Reading a minibinder's interface with a DnaJ C-terminal domain

The binder covers an exposed strand of a bacterial chaperone DnaJ C-terminal domain-containing protein, along with the hydrophobic patches and charged loops beside it.

Target: MRIPPGASEGSKVRVKGKGSVSPFGGPAGDLLLQLHVEPHPYFRMEGDDLHVDLPITVTEAYRGAKVRVPTPDGSVTMTVPAGSQSGKSARLRGKGIARRGRLPGDLYVHFQVQVPTSQDKAVEQAMETLLAFEQDVRSDLHF

Starting binder, 69 residues: GEETIDIYIRGDLVKVEYPNGEIEYMPLEELPEFFKSLGVNMRILRPDFYRLEYRLDDGTVKVVEAEEQ

This is the structural model for those sequences.
């Protein structure tokens, strides 16, 4: 059965008799496998380490901010340093995958600065003001 | 009584939560082998679409399909 988008957050698979006579040691009964397919496409695994691309706004990057970052078990708040650029990353020690009997891995957060997309006149005016202060960002490129 | 294992799929990250509260993590590519150990054939048809097949007591094969929202 195909589950349409937004119709259900879980599918159940019932395995008869495995709940009580399996190595799980429970009372007589079935084993239910409940699937939760969540819309969280951002994690990439590298062993016990995780990598996530974190979009941040221009103002967050320029003056710094406290932002929420997803983790395996929820989220944490981290500080984006003032002056952060795309391509910079932060290492959140111990915020990767935690397996029993092993030290937890790390979470690597890769900043991706997002420019505004609004067509509001106030945003256009802000861009005009900013234009007077822009620097040559390609001076190191050789053609 | 019956027991439930909750399996959360978040892209490449899979979180398995057991009835006793223990948690196991694995990459998505390992999930089919986990299901196979429980008698369930799982296939990843697309990154957001999975098909699970298992046998009932009467020999009937049941199919469950799951899709990322």
């Amino acid at each position: 059965m195909r589950i349409p988008p937004g119709a259900s957050e879980g599918s159940k698979v019932r395995v008869k008799g495995k709940g009580s006579v399996s190595p799980f040691g429970g009372p007589a009964g079935d084993l239910l496998l409940q699937l939760h397919v969540e819309p969280h496409p951002y994690f990439r695994m590298e062993g016990d380490d995780l990598h996530v691309d974190l979009p941040i706004t221009v103002t967050e990057a320029y003056r710094g901010a406290k932002v929420r970052v997803p983790t395996p078990d929820g989220s944490v708040t981290m500080t984006v340093p003032a002056g952060s650029q795309s391509g910079k990353s932060a290492r959140l020690r111990g915020k990767g995958i935690a397996r029993r009997g092993r030290l937890p891995g790390d979470l690597y957060v890769h900043f991706q600065v997002q420019v505004p997309t609004s067509q509001d006149k106030a945003v256009e005016q802000a861009m005009e003001t900013l234009l007077a202060f822009e620097q040559d960002v390609r001076s190191d490129l050789h053609f | 009584g019956e027991e439930t294992i909750d399996i959360y799929i978040r892209g490449d990250l899979v979180k398995v939560e057991y009835p006793n509260g223990e948690i196991e993590y694995m990459p998505l590519e390992e999930l089919p082998e986990f299901f196979k150990s429980l008698g369930v054939n799982m296939r990843i048809l697309r990154p957001d679409f999975y098909r699970l097949e298992y046998r009932l007591d009467d020999g009937t094969v049941k199919v469950v399909e799951a899709e990322e929202q």

Every structure and effect on binding here is a computed estimate, not a measurement. Substitutions are always in the binder, and each mutant is compared with the parent, the best design so far.

Binder I7 pairs with the backbone of target Q34 and H36, and L13 rests on target F43, M45, L50, P72 and I97. V40 touches target V13, and A66 grazes target V37. What verdict describes the effect of I7->L + L13->M + V40->W + A66->W on binding?

Prediction: Decline. The drop is large, and no reliable bound arrangement emerges. Two added tryptophans may crowd the interface, but no single substitution can be blamed.

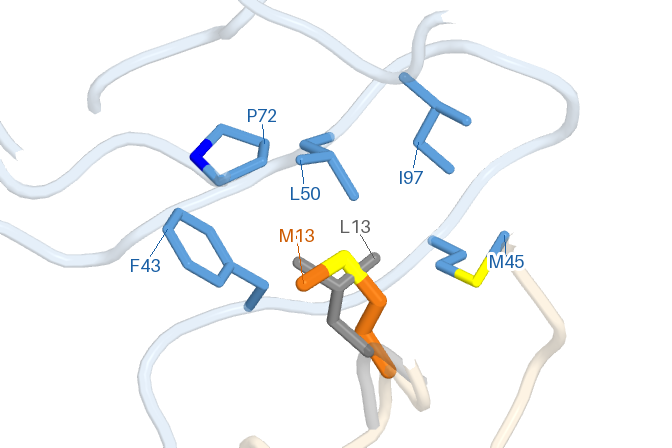
L13->M near target F43, M45, L50, P72 and I97, with the old side chain gray, the new one orange and target residues blue. In every panel, a dashed line is a polar contact in that particular model; the text counts only contacts that most of the models share.

Is L13->I alone, in that same hydrophobic patch, better, worse or the same for binding?

Prediction: About the same. Isoleucine loses target P72 but keeps the other partners, probably because it matches leucine in size and greasiness. The parent stays.

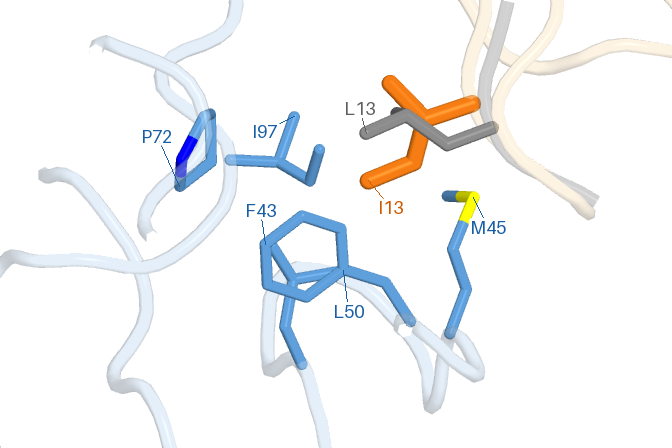
L13->I near target F43, M45, L50, P72 and I97.

Binder Y8 lies against target H36. If Y8->L were made, would binding suffer?

Prediction: No, it would hold steady. Leucine touches target H36 and E38, suggesting that an aromatic ring is dispensable here. The substitution is not kept.

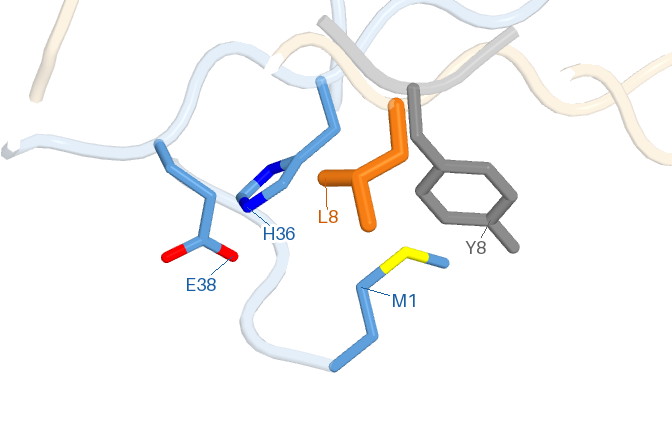
Y8->L near target M1, H36 and E38.

Binder D12 touches target M45 and hydrogen-bonds to its backbone, while Y54 touches target V13 and bonds to the backbone of target R14. With D12->S + Y54->F, would binding remain the same?

Prediction: Yes, roughly. Serine bonds to the backbone of target F43 instead, and phenylalanine, lacking the hydroxyl, rests on target V13 and L35. New contacts may offset lost ones. Neither substitution is kept.

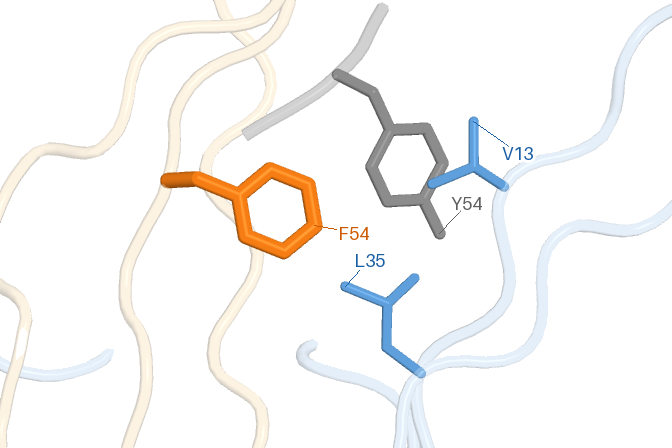
Y54->F near target V13 and L35, with the old binder overlaid on the new pose.

Binder E67 only brushes target V37. What would you expect E67->L to do to binding strength, if anything?

Prediction: Probably nothing. Leucine merely skims target V37 and P39, apparently too far out to bury much surface. The parent stands.

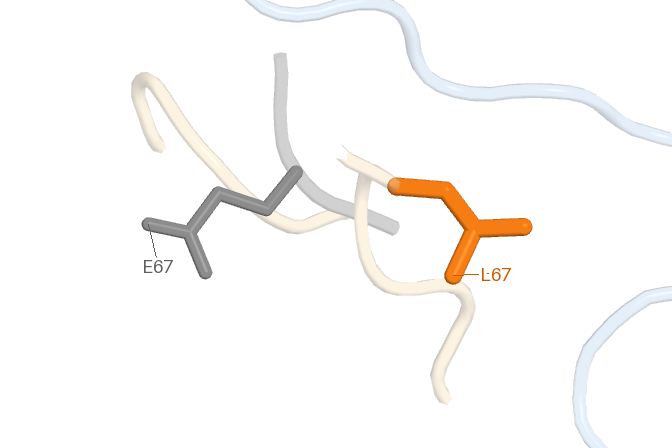
E67->L, with the old binder overlaid on the new pose and no target residue near enough to draw.

Binder R10 lies on target E38 and F43 and hydrogen-bonds to the backbone of target T71 and P72. Which direction does binding move with R10->Y?

Prediction: Upward. Tyrosine keeps target E38 and F43, adds target P41, and pairs backbone to backbone with F43. A flat ring may fit this partly nonpolar surface better than a flexible, charged chain. This mutant becomes the parent.

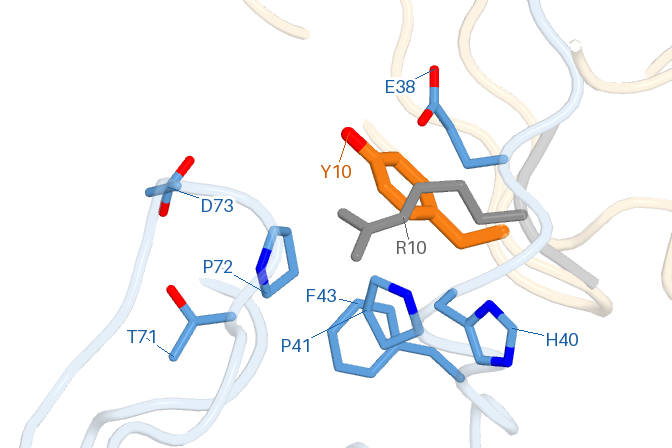
R10->Y near target E38, P41, F43, T71 and P72.

Binder E3 touches target G19 and S20 and pairs with the backbone of target D30 and L32. L38 sits on target L31 and L33. What does E3->Q + L38->F do to binding?

Prediction: Improvement. Glutamine preserves the backbone pairing, and phenylalanine extends its reach to target V15. Fuller hydrophobic packing or less negative charge near target D30 could be responsible. Both substitutions pass into the parent.

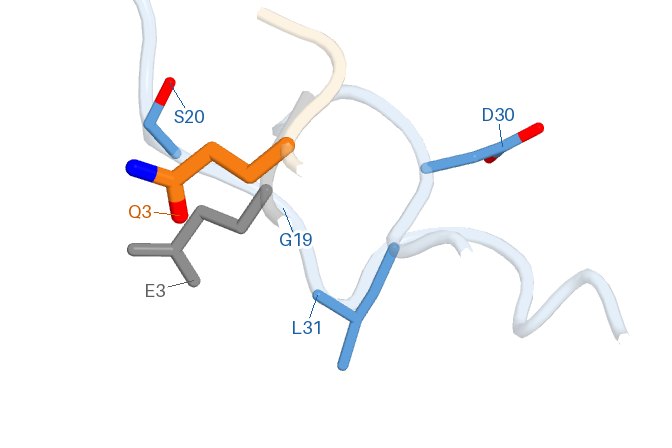
E3->Q near target G19, S20, D30 and L31.

Binder Y8 still rests on target H36. Is Y8->W better, worse or the same as the parent?

Prediction: Worse. Tryptophan touches target H36 and E38, just as the tolerated leucine does, so the contacts do not explain the loss. Its bulk may be awkward here. Tyrosine stays.

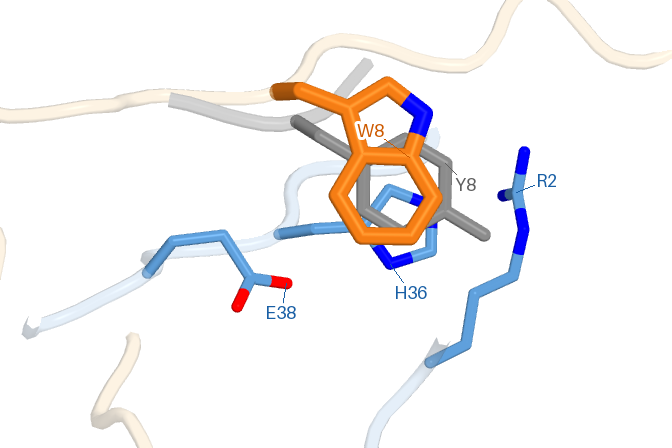
Y8->W near target R2, H36 and E38.

Binder I5 nestles against target L31 and L33 and pairs with the backbone of target L32 and Q34. E68 has no lasting partner. Would binding suffer with I5->V + E68->D?

Prediction: No, it would hold about steady. Valine, also branched and suited to strands, keeps isoleucine's contacts. Aspartate forms a salt bridge with target R2, yet the pair brings no net gain and is dropped.

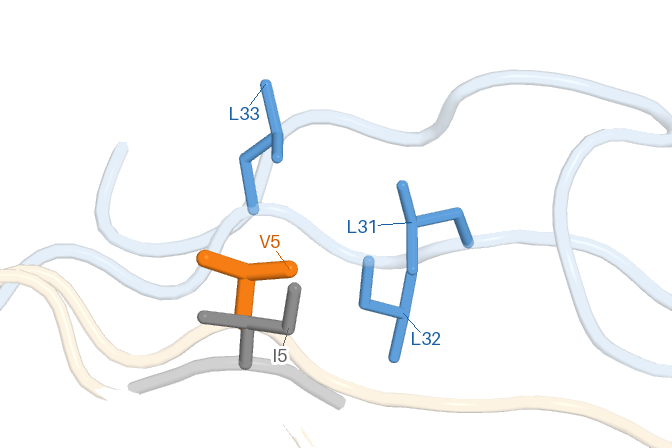
I5->V near target L31, L32 and L33.

If I5->Y, at that same site on target L31 and L33, were the only difference, would binding remain the same?

Prediction: No, it would decrease sharply. Tyrosine keeps the local contacts, but binder Y10 and D12 lose their backbone bonds to target F43. The larger ring plausibly disturbs the fit farther along the interface. Isoleucine stays.

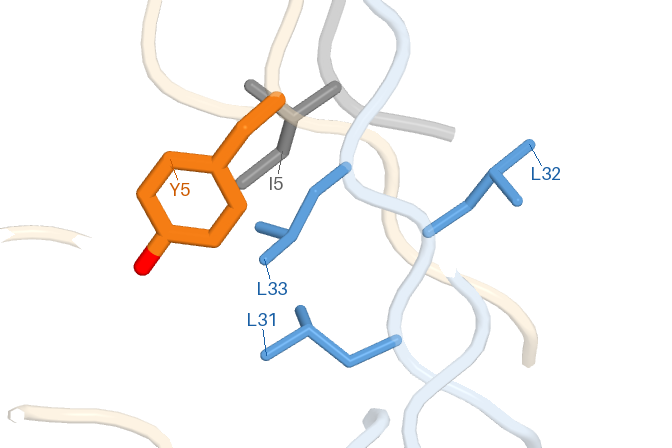
I5->Y near target L31, L32 and L33.

Binder Q3 touches target S20, D12 contacts target F43, R44 and M45, and F49 leans on target Y42. Y54 touches target V13 and L35 and bonds to the backbone of target G10. What would you expect from Q3->E + D12->N + F49->R + Y54->F?

Prediction: Probably much weaker binding. Glutamate keeps its contacts, but asparagine only grazes target F43, arginine finds no stable partner, and phenylalanine forfeits the hydrogen bond. Loosened loops are a possible cause, though the effects cannot be separated. The parent stands.

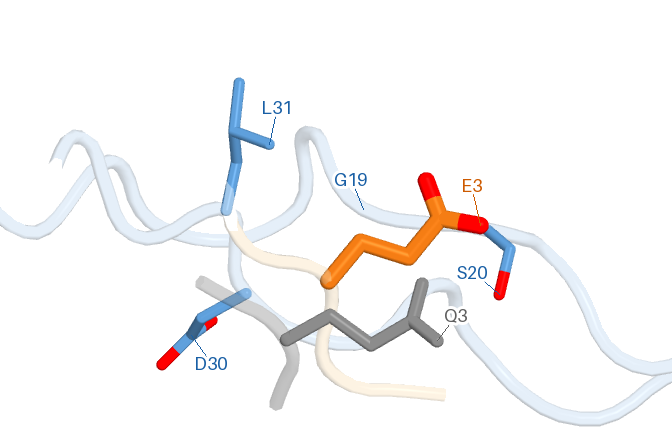
Q3->E near target G19, S20, D30 and L31.

Binder Y25 rests on target P72 and hydrogen-bonds to its backbone. Which way does binding move with Y25->I?

Prediction: Nowhere; it stays about flat. Isoleucine touches target P72, G96, I97 and A98 and pairs with the A98 backbone. Binder Y10 and D12 meanwhile lose their bonds to target F43, perhaps cancelling the benefit. The parent is unchanged.

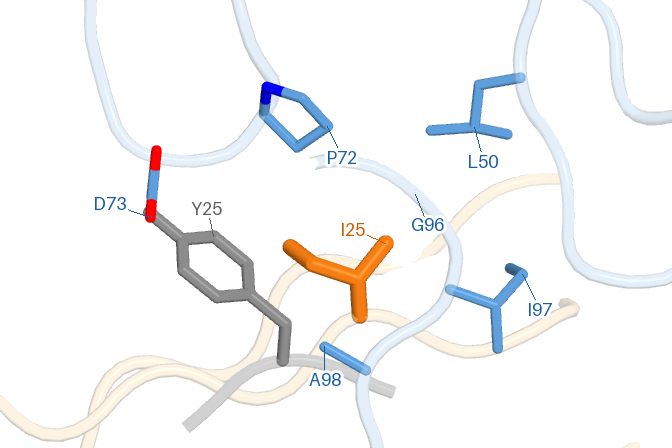
Y25->I near target P72, G96, I97 and A98.

Binder Y25 again starts on target P72, and F49 on target Y42. K62 touches target G10 and bonds to the backbone of target K12, while V63 skims target S8, G10 and S11. What verdict sums up Y25->I + F49->E + K62->R + V63->I?

Prediction: Improvement. I25 again pairs with target A98, and E49 hydrogen-bonds to both side chain and backbone of target H40 while touching target P41. R62 keeps lysine's contacts, and I63 hardly reaches the target. Since Y25->I alone is neutral, the new polar grip on H40 is an attractive explanation, though it is not tested separately. All four enter the parent.

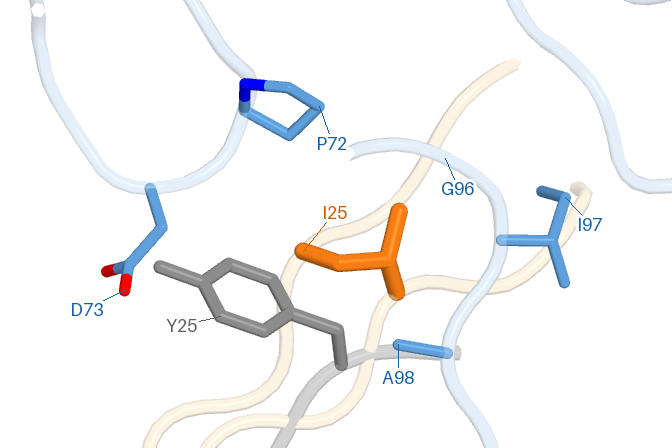
Y25->I near target P72, G96, I97 and A98.

Binder Q3 touches target S20, Y8 target H36 and E38, and D12 target M45, while I23 brushes target D73 and A98. Is Q3->E + Y8->F + D12->E + I23->V better, worse or the same?

Prediction: About the same. E3 and F8 preserve the old contacts, E12 eases off target M45, and V23 meets target D73. The tolerated return to glutamate hints that L38->F matters more than its earlier companion, E3->Q. None is kept.

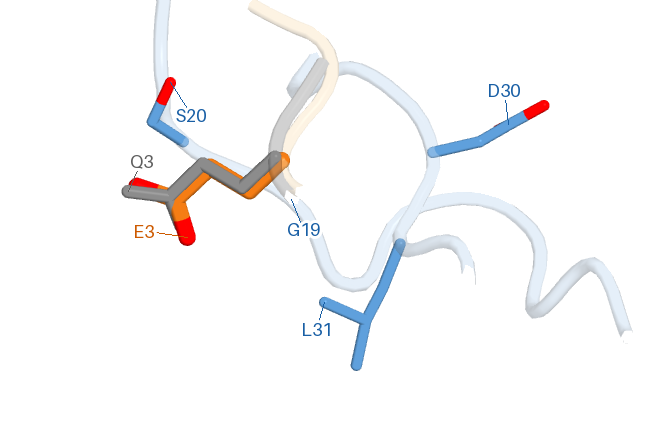
Q3->E near target G19, S20, D30 and L31.

Binder T4 touches target L32, and I5 target L31 and L33. L13 covers target F43, M45, L50 and P72, and F35 covers target V13, L33 and L35. Would binding suffer with T4->V + I5->H + L13->F + F35->K?

Prediction: Yes, severely, and the binder shifts position. V4 adds target Q34, and F13 trades target M45 for I97. H5 retains only its backbone bonds, and K35 has no settled contact. Putting polar groups on a hydrophobic patch is a likely cost. The parent stays.

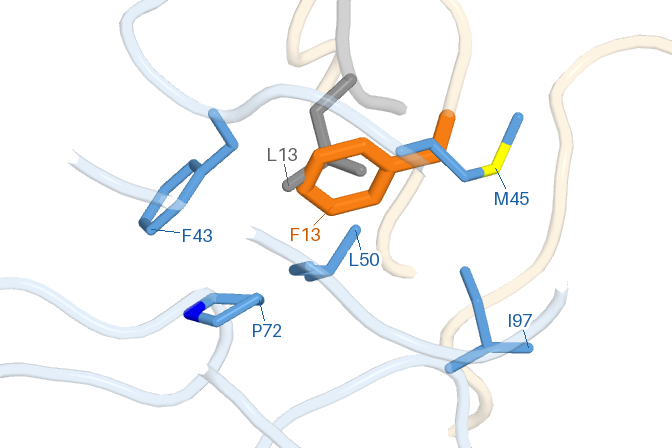
L13->F near target F43, M45, L50, P72 and I97.

Binder E2 forms a salt bridge with target R14 and touches target L32, and Y18 leans on target R100. I25 sits on target P72, I97 and A98, and E67 grazes target V37 and P39. With E2->M + Y18->F + I25->V + E67->M, would binding remain the same?

Prediction: No, it would decrease. Uncharged M2 loses the salt bridge, F18 moves to target P23 and F24, V25 keeps its contacts, and M67 stays peripheral. The binder shifts and its first residues release target S20, so weaker anchoring there may contribute. These substitutions are discarded.

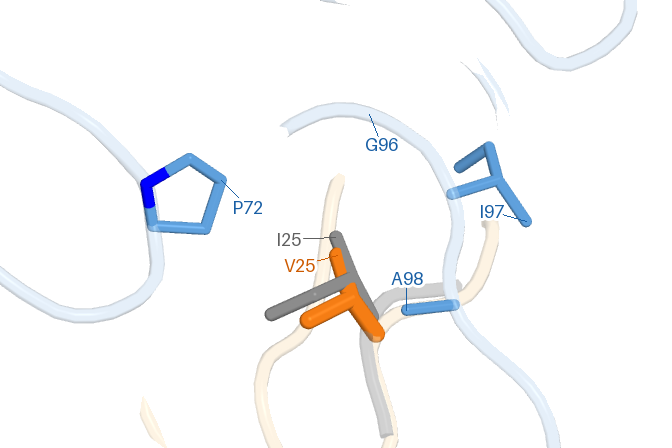
I25->V near target P72, G96, I97 and A98.

Binder P27 sits on target M45 and I97, and E65 lightly touches target M1, R2 and V37. What would you expect P27->Q + E65->Q to do to binding?

Prediction: Probably weaken it greatly. Q27 keeps target M45 but loses I97, while Q65 touches target M1 and bonds to its backbone. Losing proline's rigid, nonpolar ring may be costly, but the pair is only tested together. The parent stands.

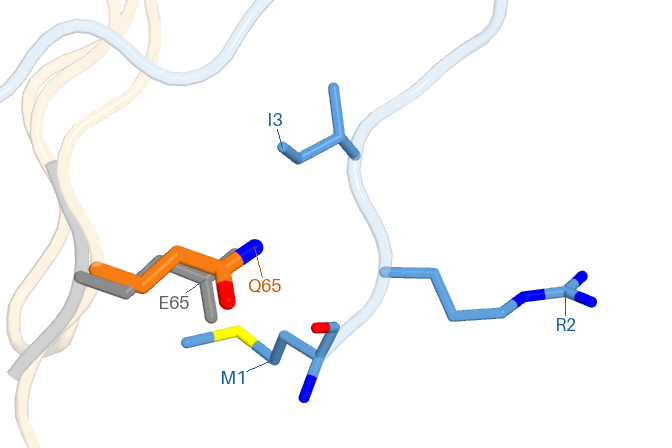
E65->Q near target M1, R2 and I3.

The best design carries E3->Q + R10->Y + Y25->I + L38->F + F49->E + K62->R + V63->I. It is predicted to bind far better than the start, with a confidently modelled interface.

Final binder: GEQTIDIYIYGDLVKVEYPNGEIEIMPLEELPEFFKSFGVNMRILRPDEYRLEYRLDDGTVRIVEAEEQ

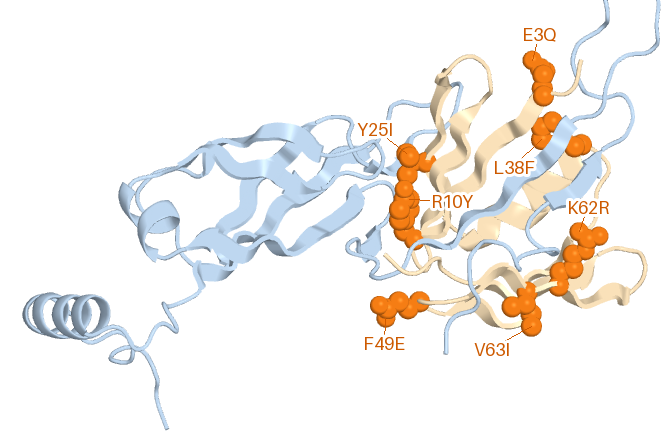
The final complex, with the target pale blue, the binder pale orange and side chains that differ from the start as orange spheres.

The predictions favor a binder whose positions 3, 5, 7 and 9 pair along the target backbone from D30 to E38. Beside that strand, they favor a compact aliphatic residue at binder 5 and phenylalanines at 35 and 38, covering target V13, V15, L31, L33 and L35. Around target F43, M45, L50, P72 and I97, they favor leucine or isoleucine at binder 13, with isoleucine at 25 and proline at 27. Tyrosine at binder 10 is the only gain isolated to one substitution, although it finally touches just target E38.

At the rim, the favored design places binder E49 on target H40, and binder E2, E22, E24 and E30 against target R14, R99 and R100. The predictions argue against tyrosine at binder 5 and tryptophan at 8. Less certainly, since the evidence comes from combined substitutions, they disfavor polar residues at binder 5, 27 and 35, and losing the negative charge at 2.